How can a small protein grip a surface where charged side chains lie among aromatic rings and nonpolar loop residues? It has to cover the greasy patches while finding partners for the polar groups it takes out of water. The target posing this problem is a DinB-like domain-containing protein from Bacteroidota, and the binder is a 71-residue minibinder with a long N-terminal loop.

Target sequence: MIREDLRNTIDLWTRDIEELSFEQLCKKPSPNSWSLGQVCMHLIDATHYFLEQAVICSSNNENSNEEMKPNAKIMFVDNEFPNERIEGPPSNSFTLQPKSKEEILSSFAKIKESIVHVERQVSNSTHEGKTKHPGLGYFSATEWLQFAEMHFRHHFRQRDRIMAFLKID

Starting binder: SPQFWSSDSVEDPFAGADDKEPLIAPLVFMLRRQLERSGGDKELIRKMAEANAAAFELTEAEEQELLRQVL

Predicted structure:
């Protein structure tokens, strides 16, 4: 199930973070690259946004006849972000580090708790609203949840590169 | 810029945006979270907004609207 997959994927991230020191989590491979801690904070912030969109979609029928763009349809059928390299915006040098390892861990736990509530609301709703993703067209509530899980998995490649830089398996 | 699409340094979930208005709402959301986490550091948020505006090619008016909603 998509919702169970999202929780399982967050659990994988949680286990990796638990095994690293805060110093390792904050170490940047280069000035223009995120540390693993910054990747985690990004995932946390982005997922809160995606969950909020899912709630909005379950609250009304606005845009119900809209759909995602063709390239997004391929991505959702494959259930995977494309394996394309995308340079992050120049703002990477201003992305905040986490305040502590505990901030990351507690934030992941809060997201897992929020997923339970959002899944229940979406499952109980008869509304078919959609909201627009800036580059991929309109998503339904369940599509926003699937997107959140794909987004977590997408960053595993970045995690692996950072862990290789840190010389950790 | 093509160089933003050819690097594998950091992946942006909003890549490929073709309408800046939908981009404003998620940027406001993200910057509000950074403002809270920084303890209200407005100068840092202005720098972040400027960098994001450059990265997503926002006009000056769009950048000011972003700041108005966050600050």
């Amino acid at each position: 199930m998509i919702r169970e997959d999202l929780r399982n994927t967050i659990d994988l991230w949680t286990r990796d973070i638990e095994e690293l020191s805060f110093e390792q989590l904050c170490k940047k491979p280069s000035p223009n690259s995120w540390s693993l801690g910054q990747v985690c904070m990004h995932l946390i912030d982005a997922t809160h946004y995606f969950l909020e969109q899912a709630v909005i979609c379950s609250s009304n029928n606005e845009n119900s006849n809209e759909e995602m763009k063709p390239n997004a349809k391929i991505m959702f059928v494959d259930n995977e972000f494309p394996n394309e390299r995308i340079e992050g915006p120049p703002s990477n040098s201003f992305t905040l580090q986490p305040k502590s390892k505990e901030e990351i861990l507690s934030s992941f736990a809060k997201i897992k708790e929020s997923i339970v509530h959002v899944e229940r609301q979406v499952s109980n709703s008869t509304h078919e609203g959609k909201t627009k993703h800036p580059g991929l067209g309109y998503f339904s509530a369940t599509e926003w949840l699937q997107f959140a899980e794909m987004h977590f998995r997408h960053h595993f490649r970045q995690r692996d590169r950072i862990m290789a830089f840190l010389k950790i398996d | 810029s093509p160089q933003f699409w050819s690097s594998d340094s950091v992946e942006d979930p909003f890549a490929g945006a073709d309408d800046k208005e939908p981009l404003i709402a998620p940027l406001v959301f993200m910057l509000r979270r950074q403002l809270e986490r920084s303890g209200g550091d407005k100068e840092l948020i202005r720098k972040m907004a400027e960098a994001n505006a450059a990265a997503f090619e926002l006009t000056e008016a769009e950048e000011q609207e972003l700041l108005r909603q966050v600050l």

All structures and binding outcomes here are computed predictions, and experiments might show something different. Each candidate carries a mutation in the reference, the best binder so far, and is compared with it.

Problem: V28, in the binder's first helix, makes no steady contact with the target. Determine whether V28A retains, exceeds or falls short of the starting design's binding.

Solution: It exceeds it in the prediction, and V28A is carried forward in the new reference. Alanine makes no steady contact either, but the binder shifts: its F14 meets target Y49, its R33 hydrogen-bonds to target H48, and its Q34 reaches target T95, while some packing on target F94 is lost. The benefit is probably indirect, through how the binder sits.

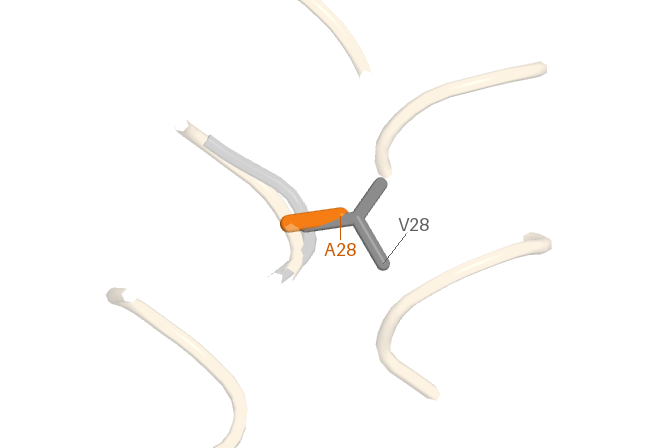
V28A, with the old side chain gray and the new one orange; target residues, blue in close-ups, are too distant to appear. Here and below, any dashes link polar atoms that lie close in one sampled model; some don't hold up in repeat predictions, and the text doesn't count them.

Problem: Binder R37, in the first helix, lies against target M41 and L96, forms salt bridges with D45 and E103, and hydrogen-bonds to T95 and the backbone of L96 and Q97. If you tried R37S, what outcome would you anticipate?

Solution: A decline in predicted binding. Serine keeps only this position's backbone hydrogen bond to target K99, and the pose shifts. It is presumably too short to reach the other partners, and it offers the acids no charge.

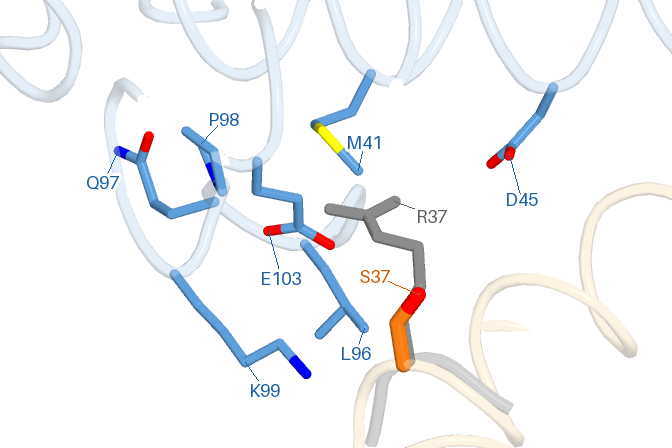
R37S among target M41, D45, L96, K99 and E103.

Problem: Would ordering R37F, which replaces the same arginine between target D45 and E103, give me a better binder?

Solution: No, a worse one is predicted. The ring nestles against target M41, L96, P98, K99 and E103, but the salt bridges and side-chain hydrogen bonds disappear. Filling the space apparently cannot make up for them.

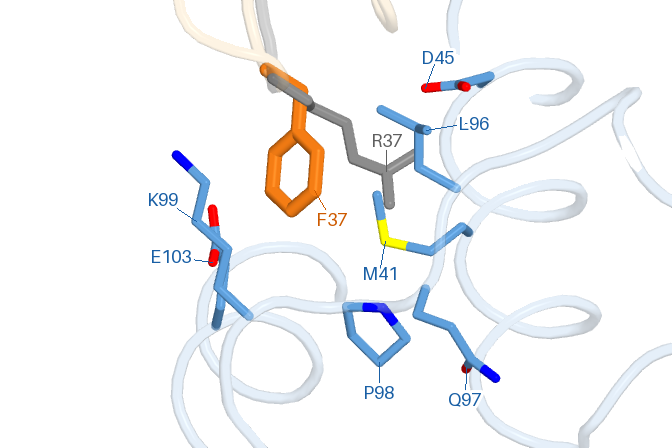
R37F with target M41, D45, L96, P98 and E103.

Problem: S7, in the binder's loop, hydrogen-bonds through its backbone to target R161. If S7N were made, would binding suffer?

Solution: No, it is expected to hold steady. Asparagine only grazes target R85, I86 and E87, so the lost bond seems to matter little. A tie leaves the reference unchanged.

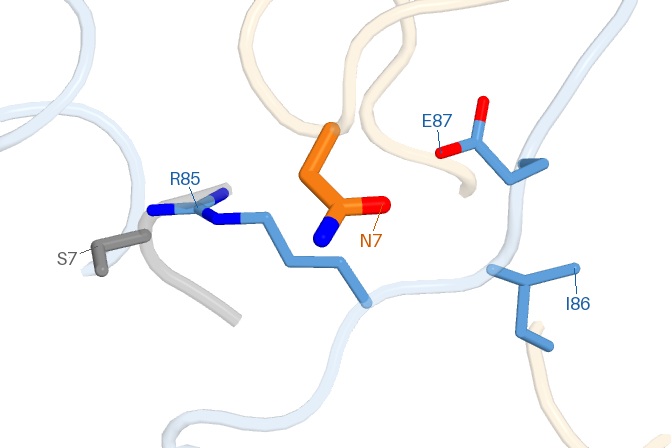
S7N near target R85, I86 and E87, with the old binder overlaid on the new pose.

Problem: R37K exchanges the binder arginine that pairs with target D45 and E103 for another positive residue. Determine whether this candidate retains, exceeds or falls short of the reference's binding.

Solution: It falls far short in the prediction. Lysine keeps target M41, D45 and K99 as partners but loses E103, T95, L96 and Q97. Its single amine probably cannot span the network that arginine's broad guanidinium group serves. The contacts do not explain why it fares worse than serine or phenylalanine.

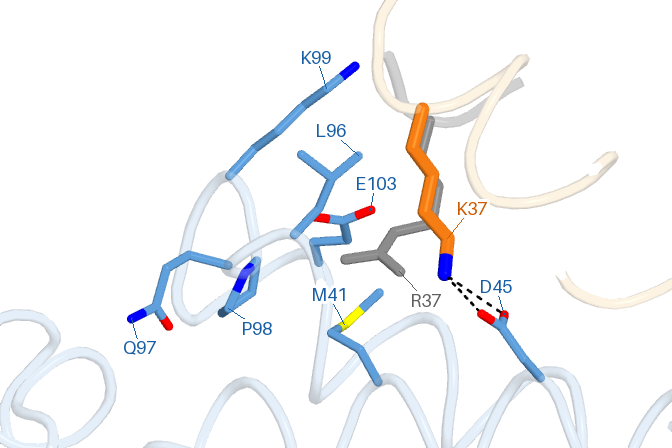
R37K beside target M41, D45, L96, Q97 and E103.

Problem: M48, in the binder's second helix, rests on target T95 and L96. What would you anticipate from M48A?

Solution: Essentially no change in computed binding. Alanine just brushes target F94 and the pose shifts, losing some first-helix hydrogen bonds while binder P13 and F14 reach target F147 and H133. The gains may offset the losses.

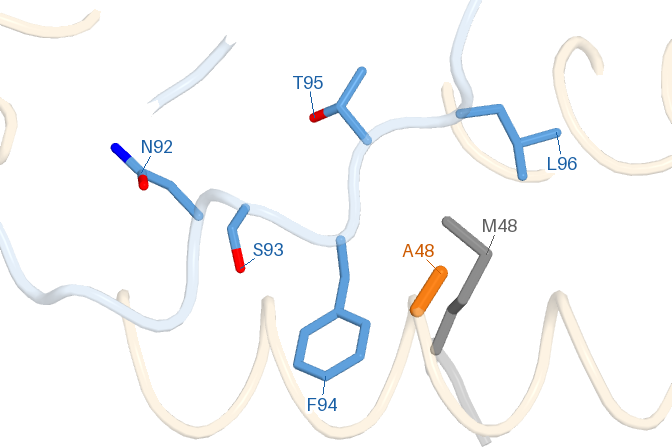
M48A with target F94, T95 and L96.

Problem: A17, in the binder's loop, sits against target P134. Would ordering A17Q give me a better binder?

Solution: No, an equivalent one is predicted. Glutamine only skims target K69 and P134, and in the shifted pose binder D18 loses its salt bridge to target K69. That bridge may therefore contribute little.

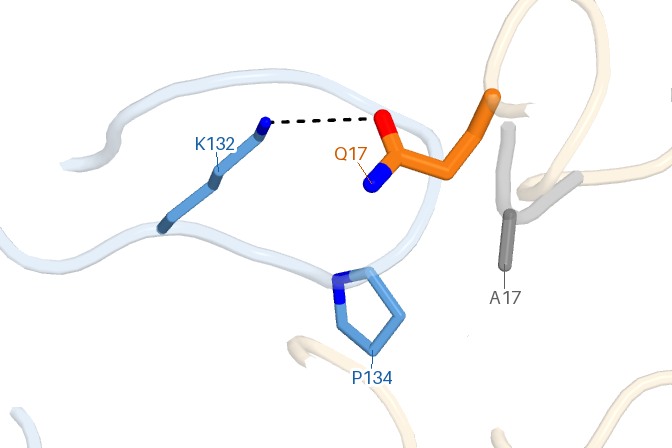
A17Q near target K132 and P134, with the old binder overlaid on the new pose.

Problem: P26, in the binder's first helix, touches target Y49. If P26Y were made, would binding suffer?

Solution: No, predicted binding actually improves, and the reference now carries V28A/P26Y. Tyrosine also lies against target Y49, while binder F14 gains contact with target H133, binder D19 settles against target K132, and binder D18 forms a backbone hydrogen bond with target P134. An aromatic partner may suit Y49, and removing proline may ease the helix, but this candidate cannot separate those effects.

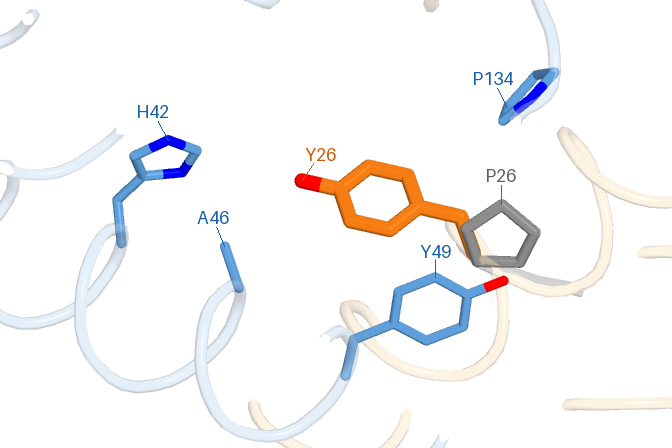
P26Y among target H42, A46, Y49 and P134.

Problem: A55, in the binder's second helix, contacts target F94. Determine whether A55I retains, exceeds or falls short of the reference's binding.

Solution: It retains it, as modelled. Isoleucine meets target P89 instead, and the pose shifts, costing contacts with target H48, E52 and L96. The extra bulk seems merely to trade one set of contacts for another.

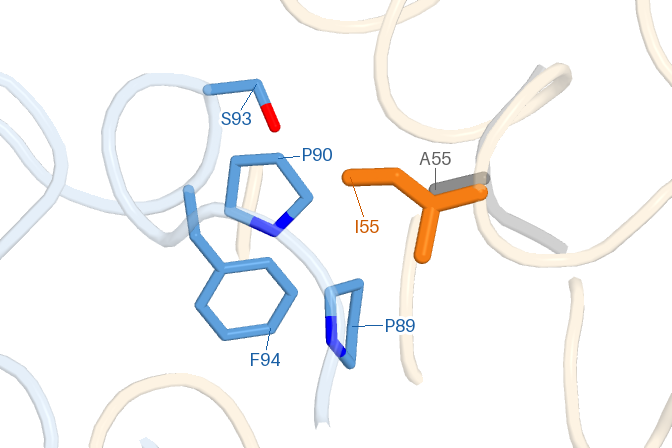
A55I beside target P89, P90, S93 and F94.

Problem: If you tried A55V at that same alanine beside target F94, what would you anticipate?

Solution: Essentially no change in predicted binding. Valine reaches both P89 and F94 of the target, suggesting that this spot accepts a larger nonpolar group without rewarding it.

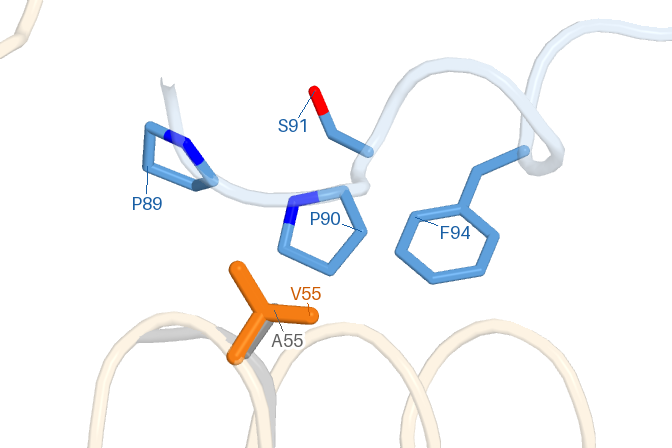
A55V beside target P89, P90, S91 and F94.

Problem: S6, in the binder's loop, lightly brushes target R85. Would ordering S6D give me a better binder?

Solution: No, the prediction is for an equivalent one. The pose shifts and aspartate lies against target H154. No salt bridge with R85 appears, which may be why the charge adds nothing.

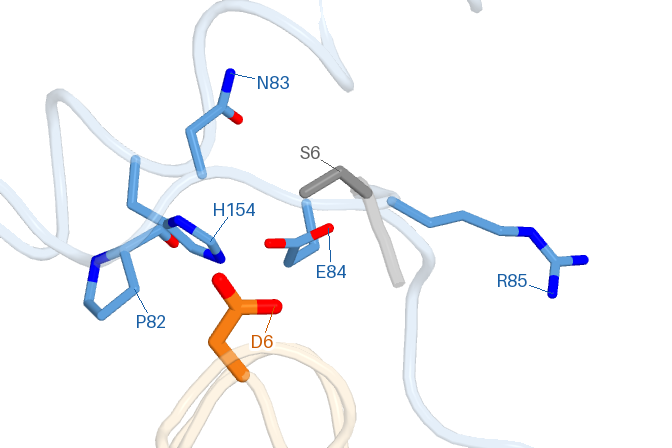
S6D near target R85 and H154, with the old binder overlaid on the new pose.

Problem: A51, in the binder's second helix, rests against target S93. If A51K were made, would binding suffer?

Solution: No, computed binding holds steady. Lysine touches the same serine and finds no acidic partner, so its charged tip probably stays in water.

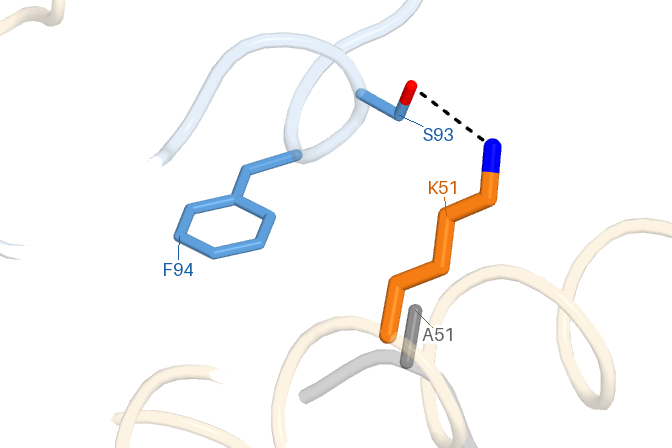
A51K with target S93 and F94.

Problem: Binder R33, in the first helix, lies along target D45 and H48, with a salt bridge to the former and a hydrogen bond to the latter. Determine whether R33Y retains, exceeds or falls short of the reference's binding.

Solution: It is predicted to fall short. Tyrosine still touches both residues but makes neither polar interaction. As at binder position 37, a ring seems a poor substitute for arginine beside target D45.

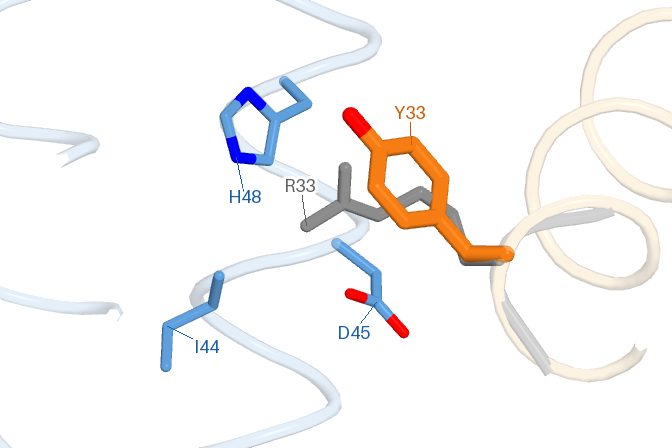
R33Y against target I44, D45 and H48.

Problem: D8, in the binder's loop, has only a glancing contact with target R85. What outcome would you anticipate from D8H?

Solution: Essentially no change in modelled binding. Histidine finds no lasting partner. Binder R33 also loses its hydrogen bond to target H48, hinting that its salt bridge is the more valuable interaction.

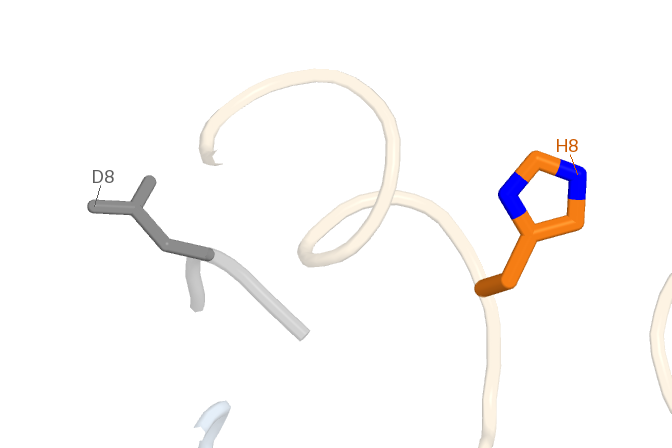
D8H, with the old binder overlaid on the new pose and no target residue close enough to draw.

Problem: V10, in the binder's loop, grazes target I86 and E87. Would ordering V10G give me a better binder?

Solution: No, an equivalent one is expected. Glycine makes only faint contact with target I86, E87, G88 and H154. The valine side chain apparently buries too little to be missed.

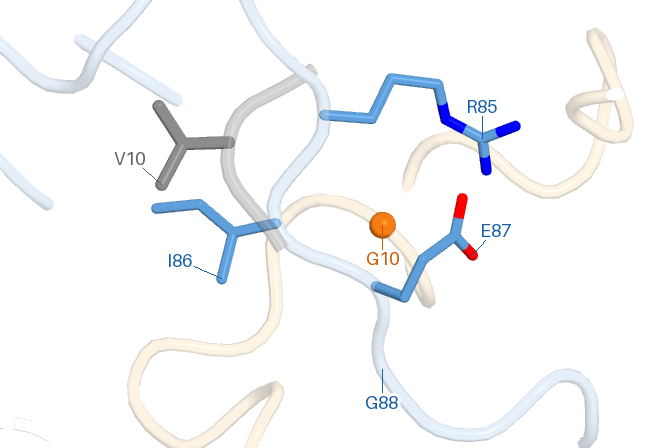
V10G near target I86, E87 and G88, with the old binder overlaid on the new pose.

Problem: W5, in the binder's loop, lies on target E87 and G88. If W5Y were made, would binding suffer?

Solution: No, it holds steady in the prediction. Tyrosine settles on target I86 instead, suggesting that this surface has no pocket specific to tryptophan.

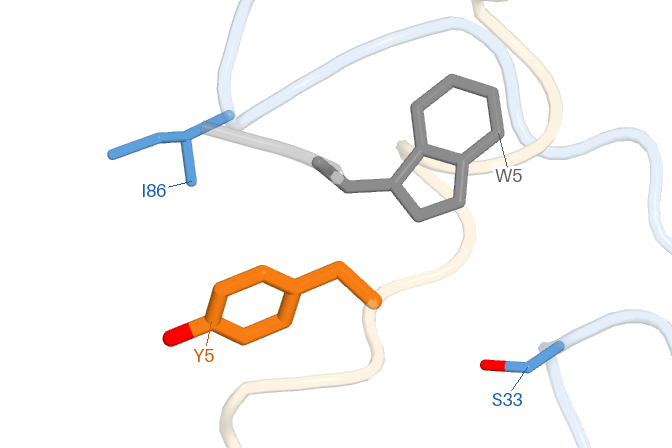
W5Y near target S33 and I86, with the old binder overlaid on the new pose.

Problem: F4, near the binder's N-terminus, scarcely reaches target R85. Determine whether F4N retains, exceeds or falls short of the reference's binding.

Solution: It is predicted to retain it. Asparagine has no steady target contact, and there is probably little interaction here to lose.

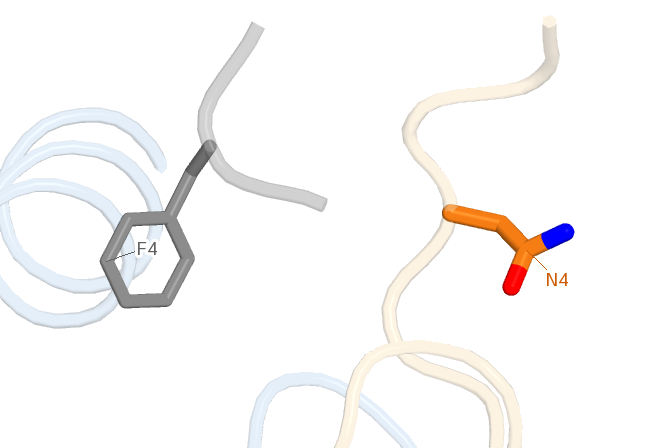
F4N, with the old binder overlaid on the new pose and no target residue near enough to show.

Problem: S9, in the binder's loop, skims target R85 and E87. If you tried S9D, what would you anticipate?

Solution: Essentially no change in computed binding. Aspartate brushes a different set of target residues, N32, W34, S91 and Q158, which suggests that this stretch has no single preferred resting place.

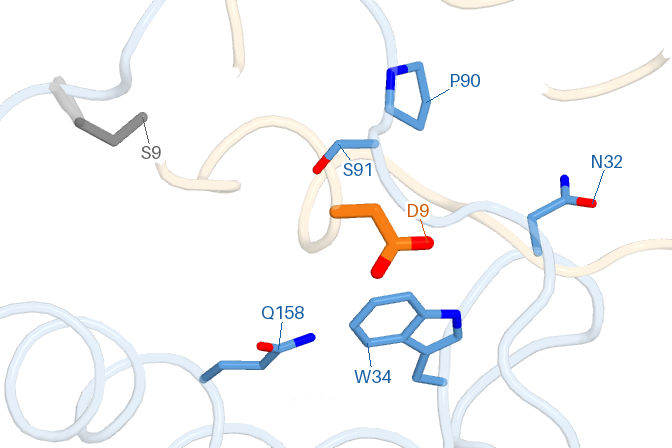
S9D near target N32, W34, S91 and Q158, with the old binder overlaid on the new pose.

The best design overall is V28A/P26Y. It is predicted to bind far better than the starting binder, and its interface is modelled with confidence.

Final binder: SPQFWSSDSVEDPFAGADDKEPLIAYLAFMLRRQLERSGGDKELIRKMAEANAAAFELTEAEEQELLRQVL

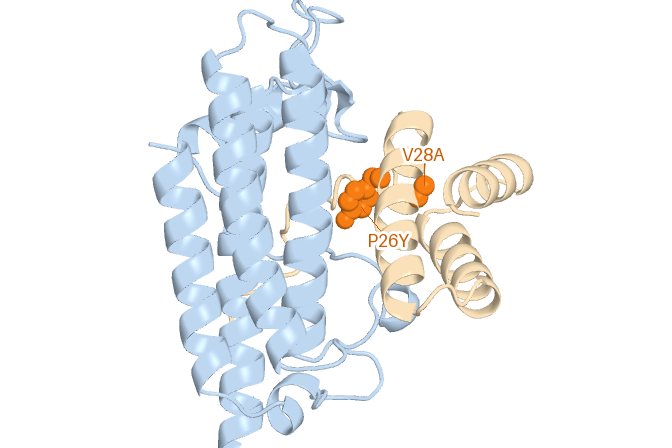
The whole final complex, with the target pale blue, the binder pale orange, and the side chains changed by V28A/P26Y as orange spheres.

What, then, does this target want? The predictions favor a first helix that presents two arginines: binder R33 for target D45, and binder R37 for target D45, E103 and the backbone around L96. They also favor tyrosine over proline at binder position 26, against target Y49, and alanine over valine at position 28, away from direct contact. Binder F29 and M30 pack along the same target helix, and binder F14 covers target H133 and P134, though no candidate tests these positions.

The mutations tried in the binder's N-terminal loop and at second-helix positions 48, 51 and 55 leave predicted binding about the same. What the predictions advise against is giving up either arginine: an aromatic ring fails to replace it at both positions, and at position 37 neither a small polar side chain nor lysine's positive charge is enough.